Substitutions in a nanobody against a DUF1971 protein

The target is the DUF1971 domain-containing protein from Henriciella barbarensis.

Target sequence: MLMTRSSIPDSIEVYAQSPIFHQDTVPKKLTKAHSTKPGTYGRLNVLSGALTYVVTGPPETRTDLYGGDSVLIRPEQVHYVSIDGPVKFQVDFMK

Starting nanobody, numbered sequentially rather than by an antibody scheme: DVQLVESGGGLVQAGGSLRLSCAASGFTVRLYIMYWGRQAPGKGREWVSGIRGSVGYTAYASSVKGRFTISRDNAKNTLYLQMNNLKPEDTALYYCVKGPLAGSLRGDFLSEGNYWGQGTQVTVSS

A model of the two together, with the target as the first chain:
């Protein structure tokens, strides 16, 4: 039985933000496969530079993000960031 | 229910200015990517501008850059488009668009799941 996820709650709110991370300060756990807890969304905001947002597979998806881009981190989604150069980014935590 | 109500359109001479408003309800404008789009007669929907979140990023189509300014008032849950130095080619039906929580200021303009207002007509006479 395939379980489908309903749409994002209409009442979603940002309840916390990460520090601004740089290529030299990013926590190692963010560059390794990990997931968010149930019921919590993230929004990864690239402030400058570039990074790649990777959702592990199958299938693996890779999304290149540049300054001004953002991506939604869905609850329990196994993901990581790949950083090859200068970047500043910050995560909004939403529920 | 999501609702987007545009206003502020009208007939204006070339070189003139208009300010469009989009009153939003059913969601918080500050949390989402919001767009202005337009559709001239016989043409497809054209991305005009986008704005996102607390980080303050905005983007504009090259044809309107320097003349149009997207902004919002979080207390009124309202999106704005200030249009200066209007030209006949700006004549179109202008739409307020609710985009996704995360994405691109342009690339997600036509994404499935976006909500569109009814539009407000802007007519620029030469």
């Amino acid at each position: 039985m395939l379980m489908t996820r309903s749409s994002i709650p209409d009442s979603i709110e940002v309840y916390a933000q990460s520090p601004i991370f740089h290529q030299d300060t990013v926590p190692k756990k963010l560059t390794k496969a990990h997931s968010t807890k149930p019921g919590t969304y993230g929004r990864l905001n690239v402030l400058s530079g570039a990074l790649t947002y990777v959702v592990t597979g199958p299938p693996e998806t890779r999304t290149d993000l540049y300054g001004g881009d953002s991506v939604l981190i869905r609850p329990e989604q196994v993901h990581y960031v790949s950083i090859d150069g200068p970047v500043k980014f910050q995560v909004d935590f939403m529920k | 229910d999501v609702q987007l109500v545009e206003s502020g359109g009208g007939l204006v001479q070339a070189g003139g200015s208009l300010r469009l408003s989009c009153a939003a309800s059913g969601f918080t404008v500050r949390l989402y990517i919001m767009y202005w789009g337009r559709q001239a007669p016989g043409k497809g929907r054209e991305w005009v501008s986008g704005i996102r979140g607390s980080v303050g990023y905005t983007a504009y189509a090259s044809s309107v850059k320097g003349r149009f300014t997207i902004s919002r008032d979080n207390a009124k849950n309202t999106l704005y488009l200030q249009m200066n130095n209007l030209k006949p080619e700006d004549t179109a039906l202008y739409y307020c668009v609710k985009g996704p929580l995360a994405g691109s200021l342009r690339g997600d303009f036509l994404s499935e799941g976006n909500y569109w207002g009814q539009g407000t007509q802007v007519t620029v006479s030469s």

All structures and binding effects here are predictions, and none has been measured.

The first mutant is R30G/S54G. Binder Arg30 in CDR1 has no steady target contact, and Ser54 in CDR2 only grazes target Gln17. This form is predicted to grip the target more tightly and becomes the working design. Gly30 makes no lasting contact, and Gly54 brushes target Arg43. Binder Tyr57 trades packing on target Leu47 for Gly67, while binder Arg52 loses its hydrogen bond to target Gly68 and its packing on Ser70. These contacts don't explain the gain.

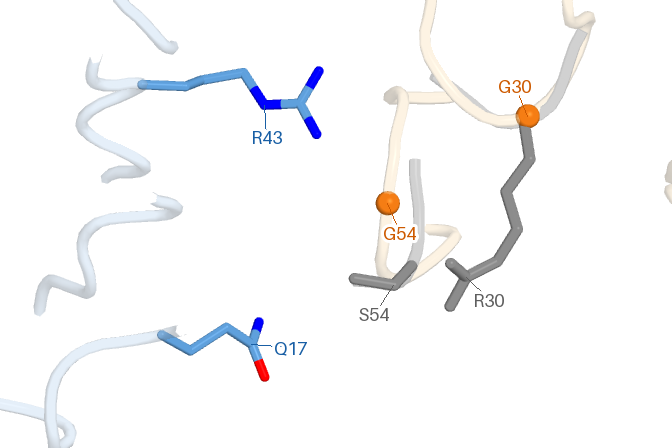
R30G/S54G with target Gln17 and Arg43, showing old side chains in gray, new ones in orange and target residues in blue. Here and below, any dashes link polar atoms that lie close in one sampled model; some don't hold up in repeat predictions, and the text doesn't count them.

L31D/G53K changes Leu31, whose backbone hydrogen-bonds to target Arg43, and Gly53, which skims the same arginine. The mutant is expected to bind far more weakly than the working design. It has no reliable docked position, but lysine beside a positively charged arginine is a plausible problem.

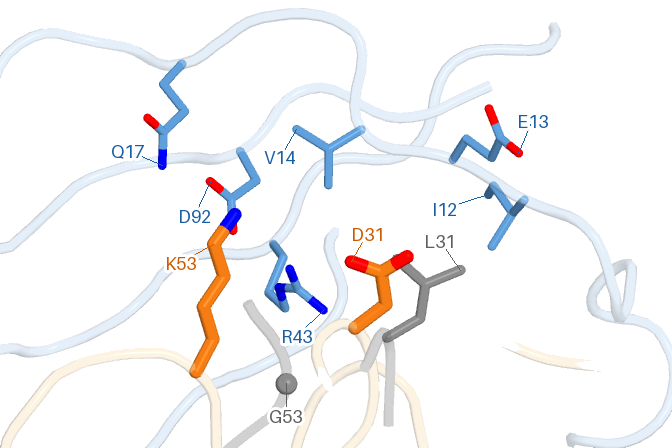
L31D/G53K near target Ile12, Glu13, Arg43 and Asp92.

L101S/G103D alters CDR3. Leu101 rests on target Ile8, Ile12 and Met94, with a backbone hydrogen bond to Arg43, while Gly103 pairs backbone to backbone with target Ser70. Binding is computed to be far weaker, and the pose is uncertain. Serine probably gives up hydrophobic packing, and aspartate may disturb the backbone pairing.

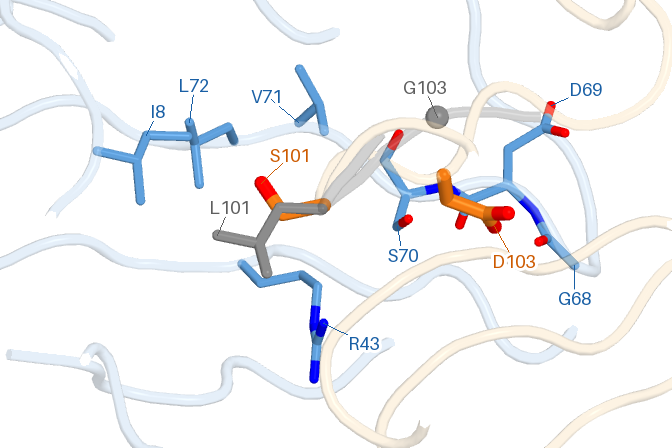
L101S/G103D laid onto the working design's pose, with target Ile8, Arg43 and Gly68 through Leu72.

In G54R/A102P, the old Gly54 lightly touches target Arg43, and Ala102 nestles against target Arg43, Ser70, Val71 and Leu72. The predicted direction for binding is sharply downward, with no dependable pose. Proline could distort the binder backbone next to Gly103, and the new arginine could repel target Arg43.

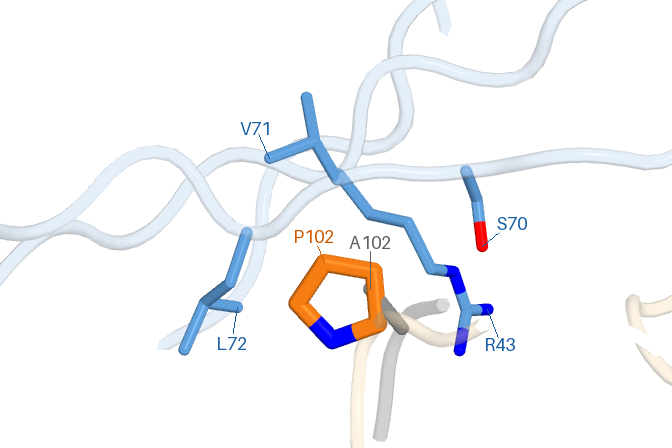
A102P laid onto the working design's pose, with target Arg43, Ser70, Val71 and Leu72.

Y32R/G53M replaces Tyr32, in faint contact with target Ile12, and Gly53 beside target Arg43. This form is predicted to hold the target less tightly. Its contacts can't be assigned with confidence. Methionine may be too bulky at position 53, though losing the tyrosine could also matter.

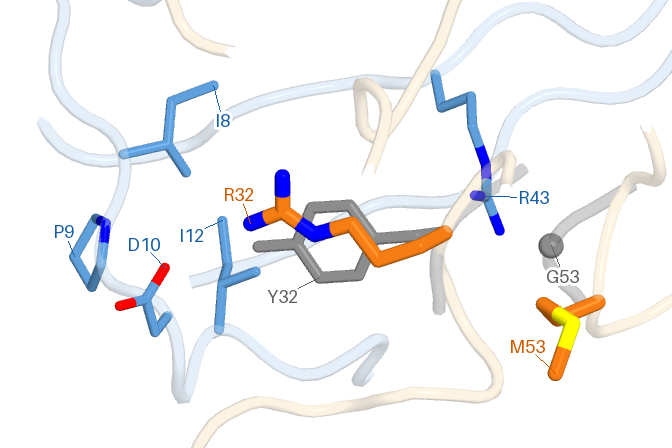
Y32R/G53M with target Ile8, Pro9, Asp10, Ile12 and Arg43.

Y32N/G103N puts asparagine in place of both Tyr32, near target Ile12, and Gly103, the backbone partner of target Ser70. Much weaker binding than the working design's is expected, and no convincing pose emerges. The close backbone approach at position 103 may leave little room for a side chain.

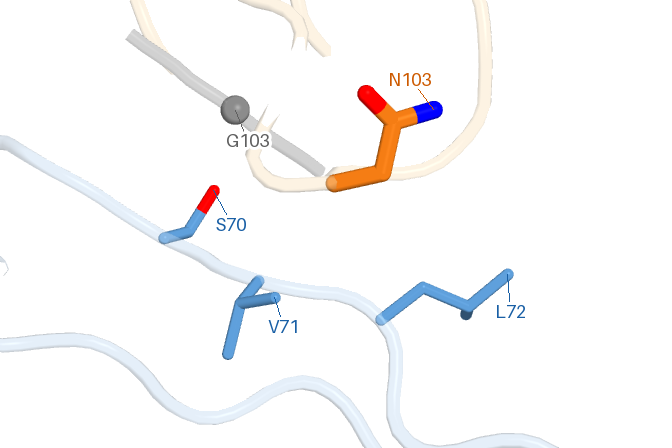
G103N beside target Ser70, Val71 and Leu72.

G53L/S104D changes two light contacts, Gly53 with target Arg43 and Ser104 with target Asp69. Modelled binding comes out far weaker, and the binder's placement is unresolved. Leucine might crowd its site, while the new aspartate would bring a negative charge close to target Asp69.

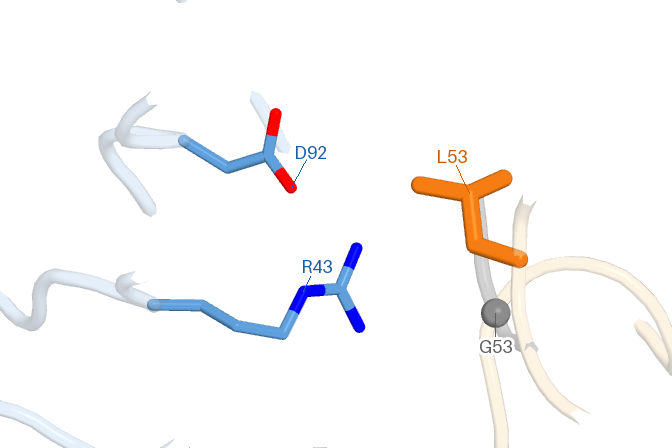
G53L beside target Arg43 and Asp92.

V29F/A102G enlarges Val29, which has no steady target contact, and trims Ala102, which sits on target Arg43 and Ser70 through Leu72. Predicted binding goes down, without a trustworthy pose. The missing alanine methyl group is a likely cost, although phenylalanine could also reshape CDR1.

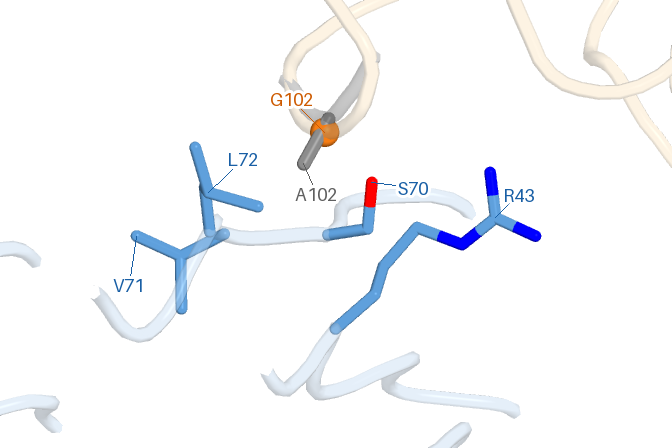
A102G with target Arg43, Ser70, Val71 and Leu72.

G54R/L101A swaps Gly54, next to target Arg43, and Leu101, which covers target Ile8, Ile12 and Met94. The grip on the target is predicted to be much looser. No firm pose is available, but alanine is probably too short for that hydrophobic patch, and arginine at 54 may again meet a like charge.

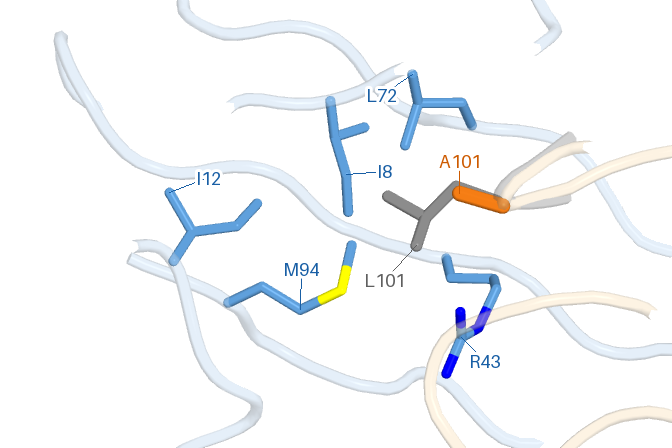
L101A with target Ile8, Ile12, Arg43, Leu72 and Met94.

A102L/G103S enlarges two neighbours: Ala102, against target Arg43 and Ser70 through Leu72, and Gly103, hydrogen-bonded to target Ser70. This mutant is expected to bind far more weakly, and its contacts remain uncertain. The loop may lie too close to the target strand to accept the extra volume.

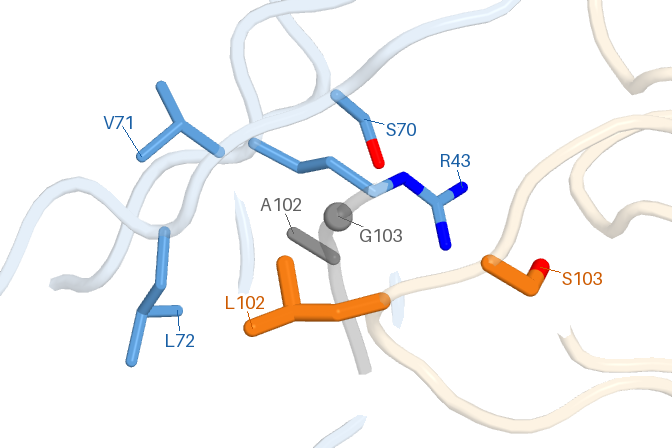
A102L/G103S with target Arg43, Ser70, Val71 and Leu72.

A102G/L105I removes the Ala102 methyl group from that same site and changes Leu105, which grazes target Gly68 and Asp69. Computed binding is far below the working design's, with no clear pose. Lost packing at 102 is again a suspect, and isoleucine, which branches next to the backbone, may strain the loop.

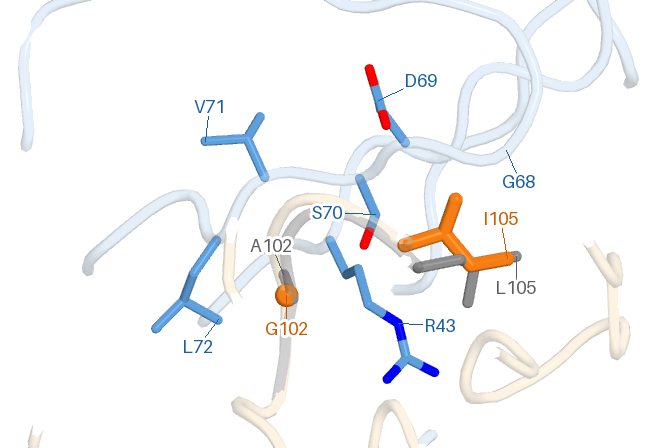
A102G/L105I with target Arg43 and Gly68 through Leu72.

R52F/G53A changes Arg52, by now only skimming target Asn45, Val46, Leu47 and Gly68, and Gly53 beside target Arg43. Predicted binding moves sharply upward, and this becomes the working design. Phe52 packs against target Asn45, Leu47, Gly68, Asp69 and Ser70, while Ala53 brushes target Arg43 and Asp92. Binder Val55 gains target Gln90, and binder Tyr57 leaves target Gly67 to rest on Leu47 and hydrogen-bond to its backbone. A rigid, flat ring probably covers these strands better than a flexible, charged arginine, though neither substitution is tested alone.

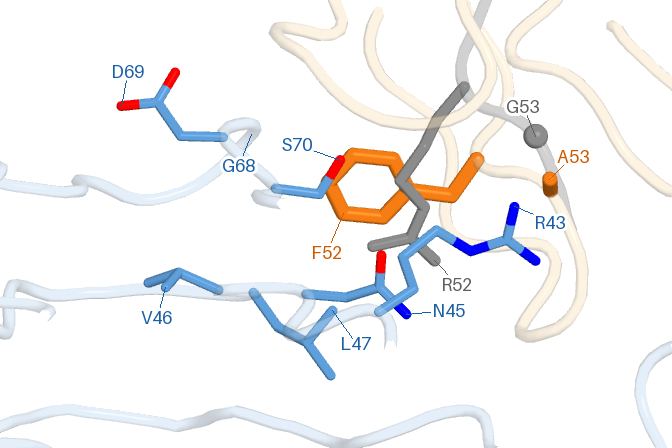
R52F/G53A with target Arg43, Asn45 through Leu47 and Gly68 through Ser70.

F52R/L101Y takes the ring off that patch around target Leu47 and replaces Leu101, which now leans on target Ile8 and keeps its backbone bond to Arg43. This form is predicted to grip far less tightly and can't be placed reliably. Arginine likely gives back the ring's packing, and tyrosine may be too large or polar for the leucine site.

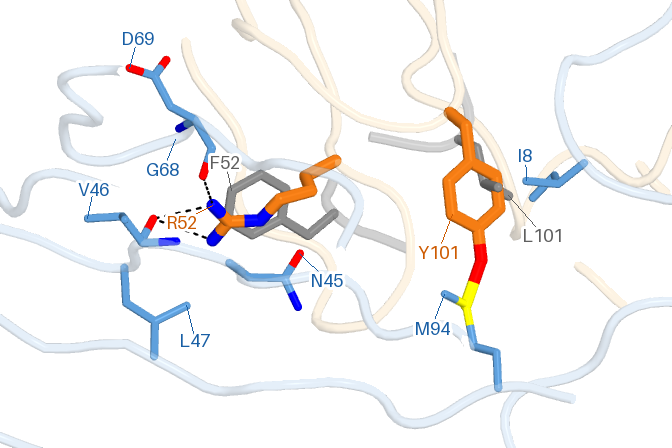
F52R/L101Y with target Ile8, Asn45, Leu47, Gly68, Asp69 and Met94.

In L31D/L105P, the old Leu31 packs against target Ile12 and bonds through its backbone to Arg43. Binder Leu105 lies on target Gly68 and shares a backbone hydrogen bond with it. Far weaker binding is expected, and the pose is in doubt. Aspartate is probably a poor partner for isoleucine, and proline, with its constrained backbone and no amide hydrogen, may break the pairing with target Gly68.

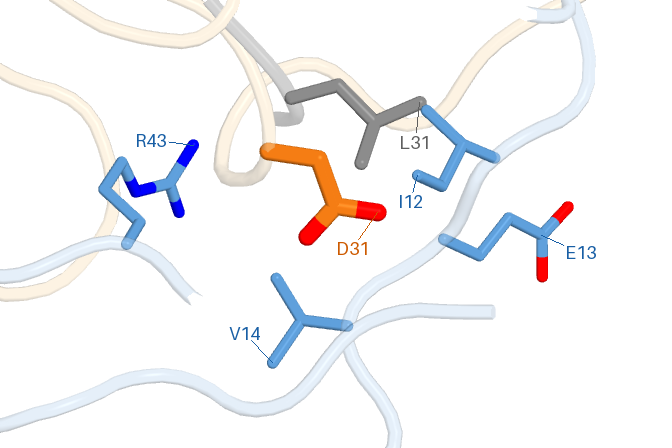
L31D with target Ile12, Glu13, Val14 and Arg43.

A53G/G107N reverts Ala53, lightly touching target Arg43 and Asp92, and changes Gly107, which has no steady target contact. Binding is computed to be far stronger, making this the working design. Gly53 keeps the same faint contacts, Asn107 makes no lasting ones, and binder Val55 adds packing on target Asn45. That hardly explains so large a gain, which may involve loop shape. It does suggest that the earlier improvement doesn't depend on Ala53.

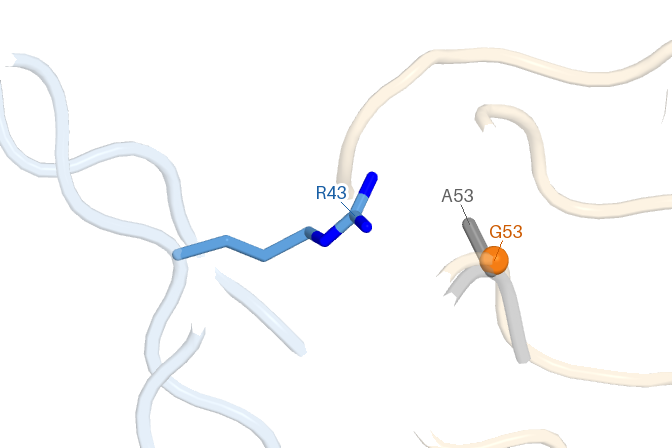
A53G beside target Arg43.

G53L/L101H replaces Gly53, near target Arg43 and Asp92, and Leu101, on target Ile8. The predicted direction is steeply downward, with no settled pose. Leucine may again crowd position 53, and polar histidine is likely a poor match for the hydrophobic patch.

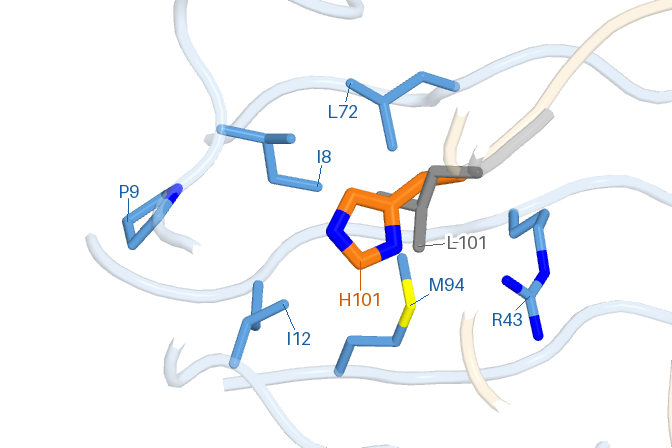
L101H with target Ile8, Pro9, Ile12, Arg43, Leu72 and Met94.

Y57F/A102G takes the hydroxyl from Tyr57, which rests on target Leu47, and the methyl from Ala102, against target Arg43 and Ser70 through Leu72. The modelled grip is much weaker. Phe57 keeps target Leu47 and adds Ile20, but Gly102 only grazes target Arg43 and Ser70, losing Val71 and Leu72. Every mutant carrying A102G fares worse, which points to the methyl group, although the lost hydroxyl may contribute.

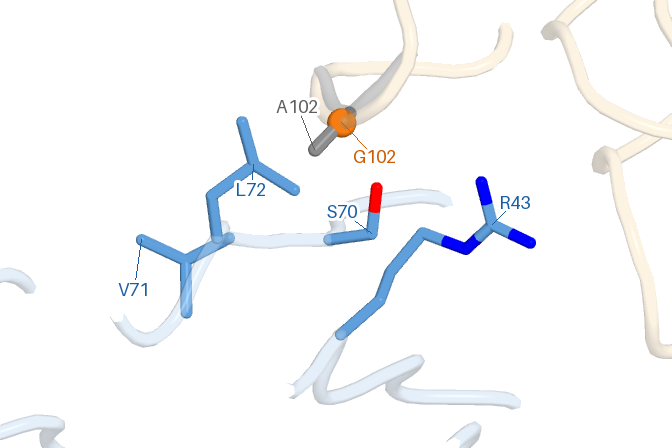
A102G beside target Arg43 and Ser70 through Leu72.

G53F/G54D replaces two glycines that skim target Arg43 and Asp92, with Gly54 also near target Gln17. The mutant is expected to bind far more weakly than the working design. Phe53 does pack against target Arg43 and Asp92, but Asp54 finds no steady partner and the binder shifts. Binder Tyr57 gains target Gly68 and binder Leu101 gains target Met94, while binder Phe52 loses target Leu47, Gly68 and Asp69. Making room for one ring seems to pull the other off its patch, though the aspartate may share the blame.

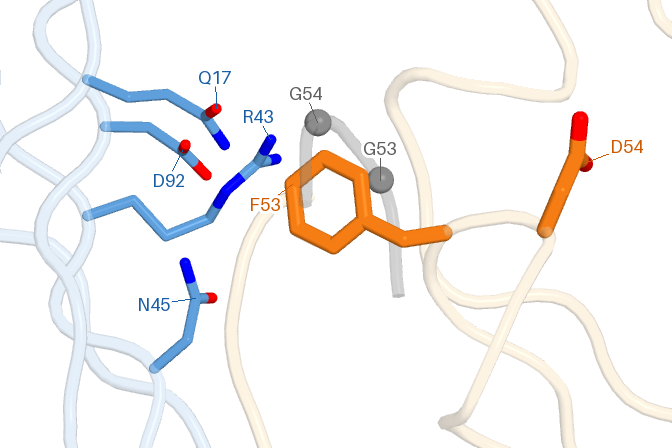
G53F/G54D with target Gln17, Arg43, Asn45 and Asp92.

The best design overall is R30G/R52F/S54G/G107N relative to the start. It has a confidently modelled interface and is predicted to bind far more strongly than the starting nanobody.

Final sequence: DVQLVESGGGLVQAGGSLRLSCAASGFTVGLYIMYWGRQAPGKGREWVSGIFGGVGYTAYASSVKGRFTISRDNAKNTLYLQMNNLKPEDTALYYCVKGPLAGSLRNDFLSEGNYWGQGTQVTVSS

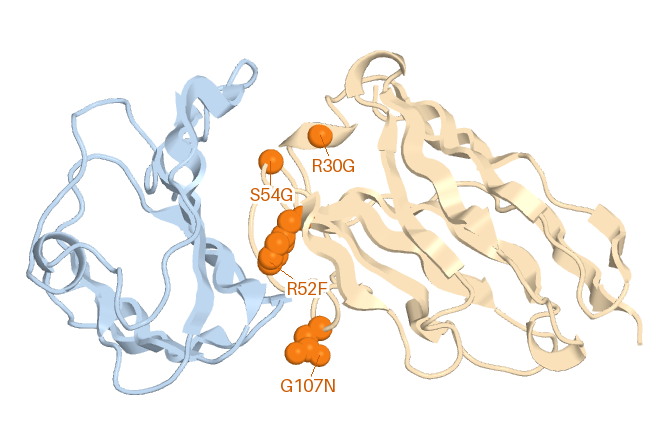
The whole final complex, with the target pale blue, the binder pale orange and side chains that differ from the start as orange spheres.

For this target, the predictions favor a CDR3 lying close along the strand from Gly68 to Leu72. Binder Gly103 and Leu105 pair their backbones with target Ser70 and Gly68, binder Ser104 hydrogen-bonds to target Asp69, and alanine appears to be the size that fits at 102. Leucines at binder positions 31 and 101 cover target Ile12 and Ile8, while their backbones hold target Arg43. In CDR2, the favored arrangement has an aromatic ring at 52 spanning target Asn45, Leu47 and Gly68 through Ser70, with glycines at 53 and 54. Binder Val55 supports it on target Asn45 and Gln90, as does binder Tyr57 on target Leu47. The binder's Gly30 and Asn107 are carried along with no evident interface role.

Since substitutions always come in pairs, the cautions for single positions are inferences. The predictions argue against bulk at binder position 53, charge at 54, aspartate at 31 or 104, and small or polar replacements for Leu101. They also disfavor shrinking or enlarging Ala102, adding a side chain at 103, and putting proline in the stretch of CDR3 that pairs with the target.